Client: The target is a gamma-glutamylcyclotransferase AIG2-like domain-containing protein from Bacteroidota: MVHLFSYGTLQKEQVQLETFGRLLEGEKDILTGYTMKMVEITDPEVLRKSNQKYHPILELSGDSSDEVEGMLFEVTEEEILRADEYEVDDYKRIETVFKSGKKGFIYVAK

The starting binder is a nanobody: QVQLVETGGGLVQPGGSLRLSCTASGFTFGDYNMHWVRQAPGKGLEWLSSILKKSGFTSYADSVKGRFTISRDNAKNTLYLQMNSLQPDDTAVYFCARFVGGIDFGYYDYWGQGTQVTVSS

The two are predicted to dock like this:
Amino acid sequence: MVHLFSYGTLQKEQVQLETFGRLLEGEKDILTGYTMKMVEITDPEVLRKSNQKYHPILELSGDSSDEVEGMLFEVTEEEILRADEYEVDDYKRIETVFKSGKKGFIYVAK
Amino acid sequence: QVQLVETGGGLVQPGGSLRLSCTASGFTFGDYNMHWVRQAPGKGLEWLSSILKKSGFTSYADSVKGRFTISRDNAKNTLYLQMNSLQPDDTAVYFCARFVGGIDFGYYDYWGQGTQVTVSS
Repeated sequence: MVHLFSYGTLQKEQVQLETFGRLLEGEKDILTGYTMKMVEITDPEVLRKSNQKYHPILELSGDSSDEVEGMLFEVTEEEILRADEYEVDDYKRIETVFKSGKKGFIYVAK
Repeated sequence: QVQLVETGGGLVQPGGSLRLSCTASGFTFGDYNMHWVRQAPGKGLEWLSSILKKSGFTSYADSVKGRFTISRDNAKNTLYLQMNSLQPDDTAVYFCARFVGGIDFGYYDYWGQGTQVTVSS
């Protein structure tokens, strides 16, 4: 089992089912050195068929006092490879240490 | 122009089978994870199944697991949903949807027009 940090939609149970085919186990944790911003979804078709008006993005700040709250989920190594397939080409997976002291993965901009 | 076109719906008796197709154009189909969703009369959207672009890994909602099979043929730019053991509760408009945005902020940016499936005696 490895850890995968979520600051966005993966925290929703429905998204966990869509992505991994199961509900995930996890606990709250904090990512330091990043800020989170919410970006408005403006496409009328997305808005009409989705209840989602905003999505989060992570921005590297370089300031350890900046914190992003999220969930650190337990996933299998096979599941992390499936997560890689879901991620956009502009992002890469890195391993870091969260405020709890646990190691885990996040996706950040290349 | 991105287009997704669903076909293969129709009227079928309980216990029957249908095979839905979704033909993609205007984008590189093999670069995208694809999902099937449906909307029953008077209800919201229900996710049914997903298939990954590279590995071909599939996932299913509990309501269809064991009865429905998602597949894709990237050479033909086509997504499929084989539906077996259909019941009246499966009556809905079925859509294919292109998944984008990533694991933690993903959404569907394009949908087909849908194909009607009606399960009735």

Where do they meet?

Consultant: Numbering each chain sequentially, rather than by an antibody scheme, the binder's CDR3 lies against target residues Ser6 to Leu10, CDR2 meets target Arg82, Glu85 and Tyr86, and the framework touches target Leu17, Glu18 and Lys49. All structures and effects here are computed, not measured.

Client: What does D104L do?

Consultant: Asp104 in CDR3 hydrogen-bonds to target Ser6 and the backbone from Tyr7 to Leu10. Predicted affinity falls sharply. No reliable binding arrangement emerges, probably because leucine's side chain cannot supply those bonds.

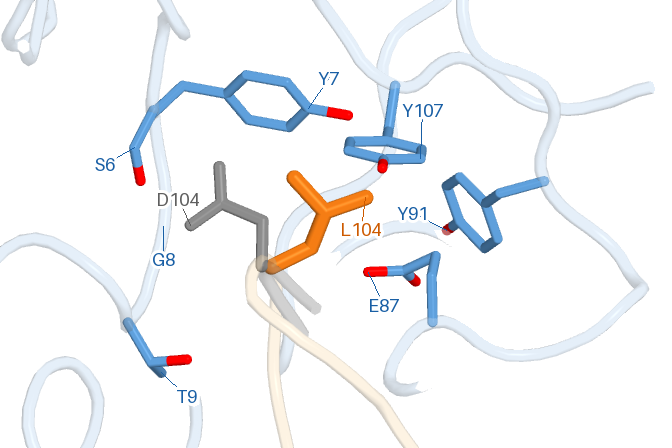
D104L is shown with the old side chain gray, the new one orange and target residues, including Ser6 to Thr9, blue. Dashes in these pictures mark polar contacts in a single prediction; the text counts only contacts that most of the models share.

Client: And S55E with F105Y?

Consultant: Ser55 in CDR2 hydrogen-bonds to target Glu85, while Phe105 in CDR3 rests against target His55 and Tyr91. The predicted loss is large. The binder's placement becomes uncertain; neighboring glutamates might repel, but either substitution could be responsible.

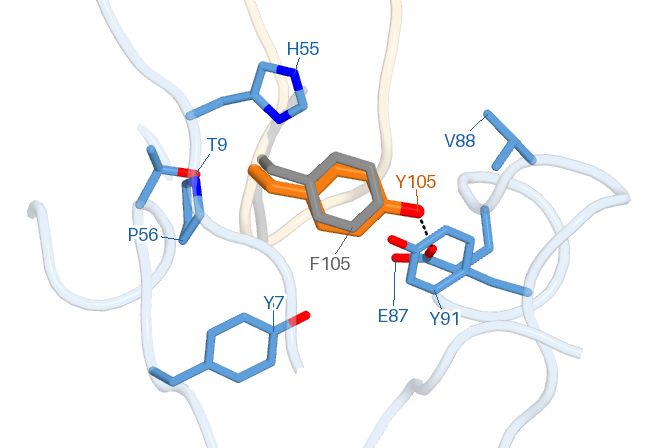
F105Y appears beside target His55, Pro56 and Tyr91.

Client: What about D104M with D109W?

Consultant: In CDR3, Asp104 bonds to the target's Ser6 segment and Asp109 grazes target Val46. This variant is expected to be a far weaker binder. It has no dependable modelled position, and as with leucine, losing the polar side chain at 104 may be enough.

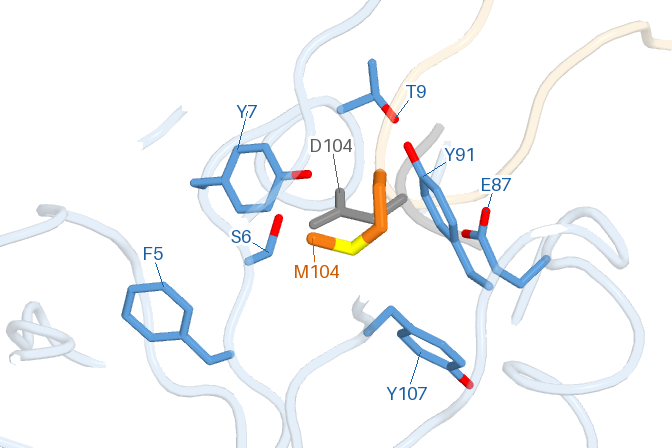
D104M is drawn with target Ser6, Tyr7 and Thr9.

Client: How does S55N with G102Y fare?

Consultant: Binder Ser55 bonds to target Glu85, and Gly102 in CDR3 brushes target Tyr86 to Val88. Predicted affinity decreases steeply. The complex is too uncertain to interpret; tyrosine may not fit where glycine does, but neither substitution is isolated.

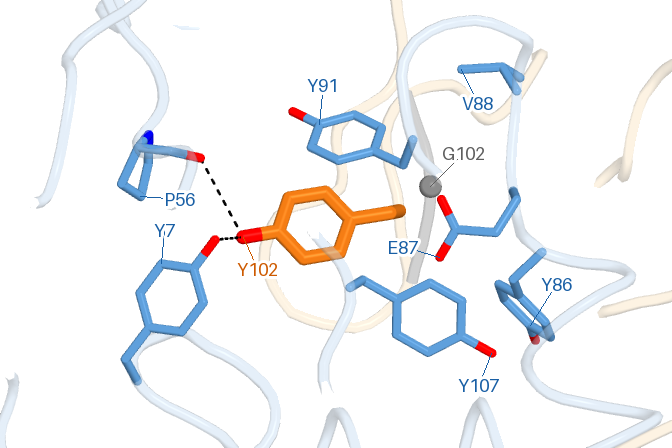
G102Y is shown near target Tyr86, Glu87 and Val88.

Client: What about I103L?

Consultant: Ile103 in CDR3 sits among target Leu10, Thr19, Phe20, Ala83, Tyr86 and Tyr107. Predicted affinity is about unchanged, so the starting design stays. Leucine still touches the last three, suggesting that this largely hydrophobic pocket accepts either shape.

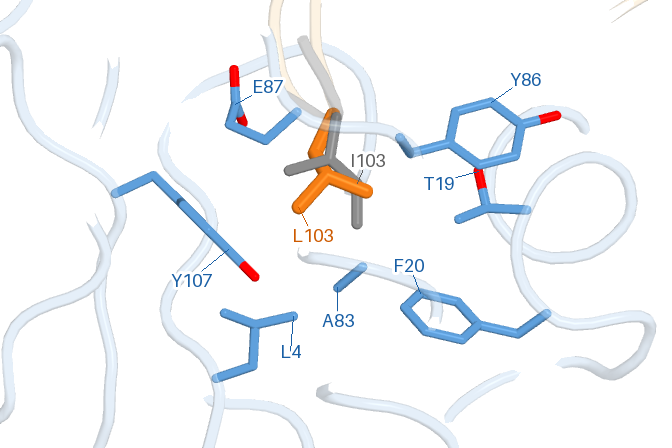
I103L appears among target Phe20, Ala83, Tyr86 and Tyr107.

Client: And L52M?

Consultant: Leu52 in CDR2 lies against target Arg82, Glu85 and Tyr86. There is no clear predicted gain or loss, and the substitution is not kept. Methionine, similarly nonpolar, touches the same residues.

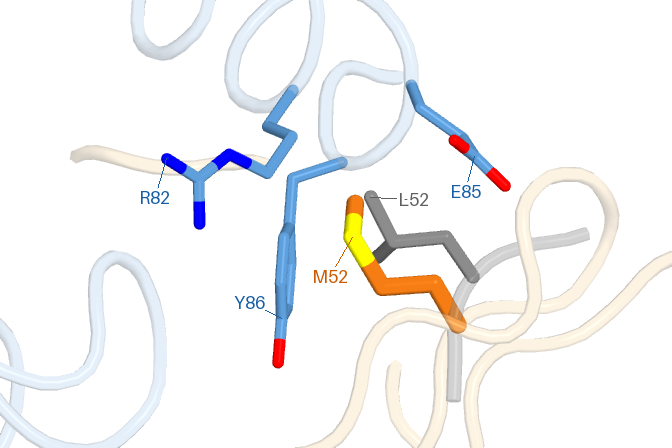
L52M is drawn with target Arg82, Glu85 and Tyr86.

Client: What happens with T58K and D104N?

Consultant: Thr58 in CDR2 has no consistent target contact, while binder Asp104 holds the target's Ser6 segment. Predicted affinity rises, making this the best design so far. Asn104 retains most of the hydrogen bonds, and binder Lys53 gains a salt bridge to target Asp89. The site apparently needs polarity at 104 rather than charge, and a neutral amide may be easier to bury, though Lys58 could also contribute.

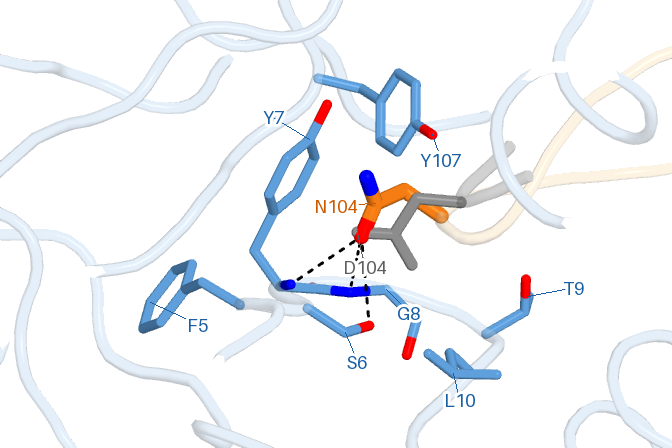
D104N is shown beside target Ser6 to Leu10.

Client: From there, what do L52T and I103L do?

Consultant: Binder Leu52 touches target Arg82, Glu85 and Tyr86, and binder Ile103 now touches target Leu4, Leu10 and Tyr107. The pair is expected to help, and both join the best design so far. Thr52 hydrogen-bonds to target Glu85, while Leu103 reaches target Thr19, Phe20 and Ala83. Since I103L alone is neutral in the starting design, the new bond is a plausible cause, but the background differs, so credit remains uncertain.

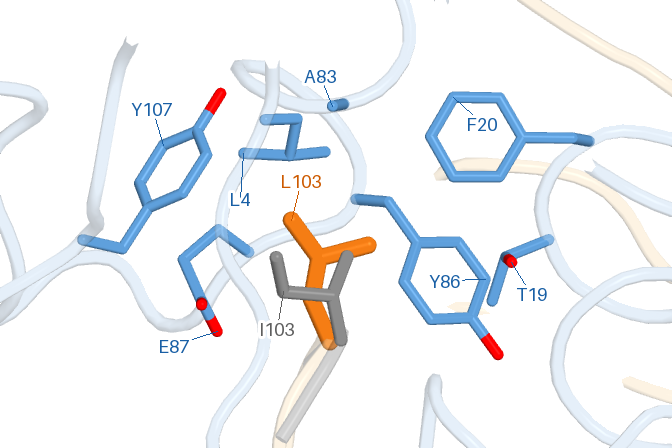
I103L appears with target Thr19, Phe20, Ala83 and Tyr107.

Client: And V100S?

Consultant: Val100 in CDR3 makes no lasting contact with the target. Predicted affinity holds level, and valine stays. Serine makes none either, which probably explains the indifference.

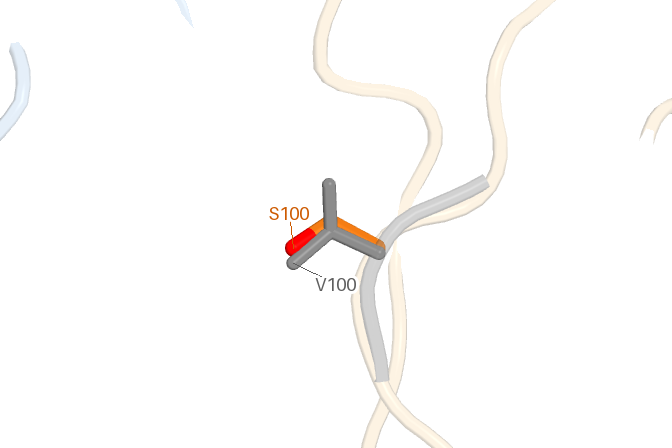
V100S is shown with no target residue close enough to draw.

Client: What about F105W?

Consultant: Binder Phe105 now rests on target His55 and Val88, with its backbone bonded to target Thr9. Predicted affinity increases, and this becomes the best design so far. Tryptophan keeps those contacts, reaches target Pro56 and hydrogen-bonds to target Tyr91. Its larger ring, with an NH donor, likely suits this partly polar surface.

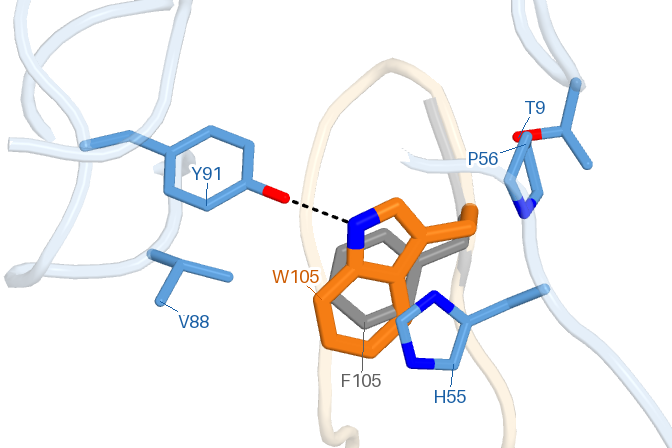
F105W is drawn with target His55, Pro56, Val88 and Tyr91.

Client: How about F57H with Y107F?

Consultant: Phe57 in CDR2 covers target Thr19, Phe20, Gly21 and Arg82; the binder's Tyr107, in CDR3, meets target Ile41, Val46 and Gln52. The pair is expected to hurt. His57 hydrogen-bonds to target Arg82 but loses Thr19 and Gly21, whereas Phe107 keeps its neighbors. That points to lost packing at 57 without proving it.

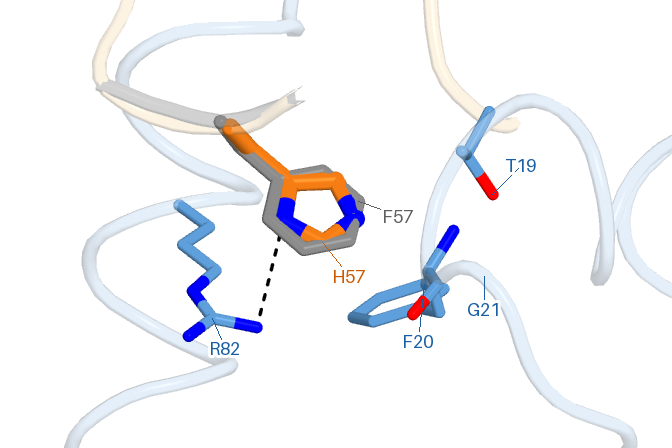
F57H appears beside target Thr19, Phe20, Gly21 and Arg82.

Client: And Y107R with D109E?

Consultant: Binder Tyr107 lies on target Ile41, Val46 and Gln52, while binder Asp109 skims target Glu45 and Val46. This variant brings a large predicted loss. Arg107 trades that packing for a hydrogen bond to target Ser50, and Glu109 remains peripheral. A charged group probably suits this mostly nonpolar patch poorly, although the two effects cannot be separated.

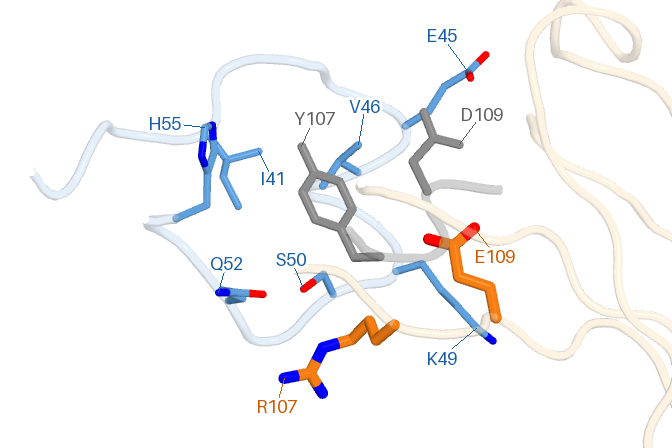
Y107R and D109E are shown near target Ile41, Val46, Ser50 and Gln52.

Client: What does S50H do?

Consultant: The binder's Ser50, in CDR2, only lightly contacts target Glu18 at this stage. Predicted affinity falls. Histidine bonds to that residue's backbone and touches target Thr19 and Tyr86, but His35 in CDR1 loses its contacts with target Glu18 and Tyr86. The added bulk may displace a useful neighbor.

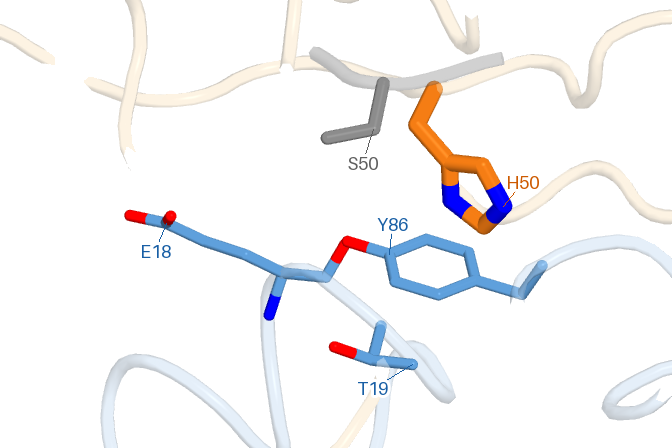
S50H is drawn with target Glu18, Thr19 and Tyr86.

Client: And F57S?

Consultant: Binder Phe57 spans target Thr19 to Gly21 and Arg82. This variant is expected to be a weaker binder. Serine keeps only Arg82, adding a hydrogen bond to it. As with histidine, that bond seems not to repay the lost packing.

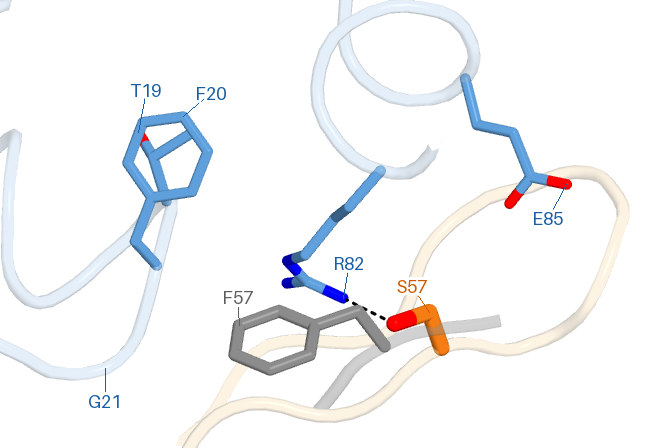
F57S appears with target Thr19, Phe20, Gly21 and Arg82.

Client: What about F99R?

Consultant: Phe99 in CDR3 leans on target Tyr86. Predicted affinity decreases. Arginine still touches that tyrosine and hydrogen-bonds to it, but binder His35 and Trp105 lose their bonds to target Tyr86 and Tyr91, respectively. Those disturbances probably outweigh the new bond.

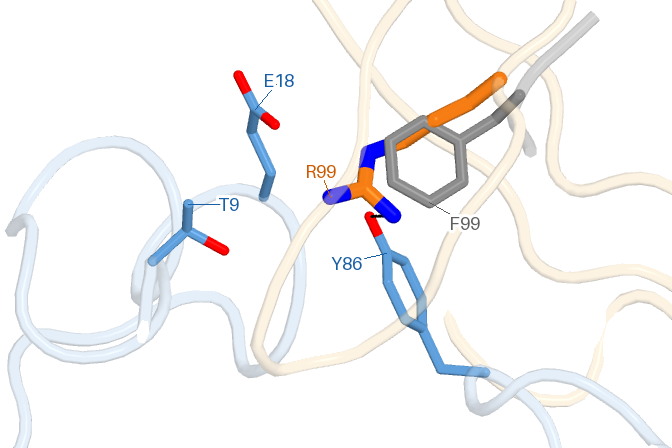
F99R is shown near target Thr9, Glu18 and Tyr86.

Client: And K54R?

Consultant: Lys54 in CDR2 lies against target Glu85 and bonds to it through the binder's backbone. Predicted affinity is essentially the same, so lysine stays. Arginine loses the packing but keeps the bond, suggesting that the backbone matters more here.

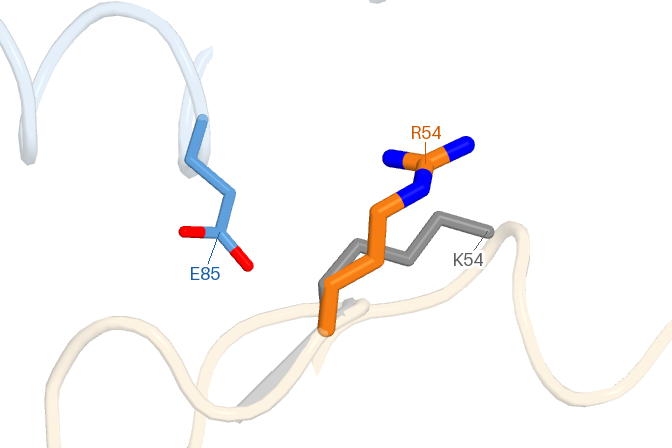
K54R is drawn beside target Glu85.

Client: Which design is best overall?

Consultant: The one carrying L52T, T58K, I103L, D104N and F105W, which is expected to be a far stronger binder than the start: QVQLVETGGGLVQPGGSLRLSCTASGFTFGDYNMHWVRQAPGKGLEWLSSITKKSGFKSYADSVKGRFTISRDNAKNTLYLQMNSLQPDDTAVYFCARFVGGLNWGYYDYWGQGTQVTVSS

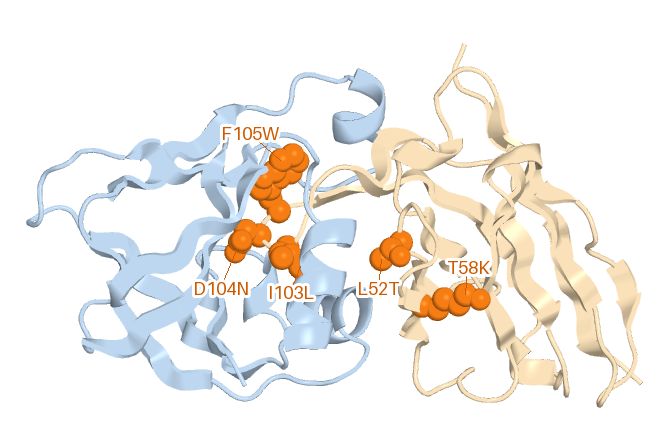
The whole complex shows the target in pale blue and the binder in pale orange, with substituted side chains as orange spheres.

Client: What does this target want from a binder?

Consultant: In CDR3, the predictions favor a branched hydrophobic residue at 103, a compact hydrogen-bonding one such as asparagine at 104, tryptophan at 105, and aromatic rings at 99 and 107. In CDR2, they favor phenylalanine at 57, a small residue at 50, and hydrogen bonds to target Glu85 from the backbone and probably Thr52.

They disfavor nonpolar side chains at binder position 104, arginine at 99 and, less certainly, bulk at 102, replacing Ser55 or charge at 107. A new hydrogen bond is not expected to help when it costs aromatic packing or a neighbor's bonds.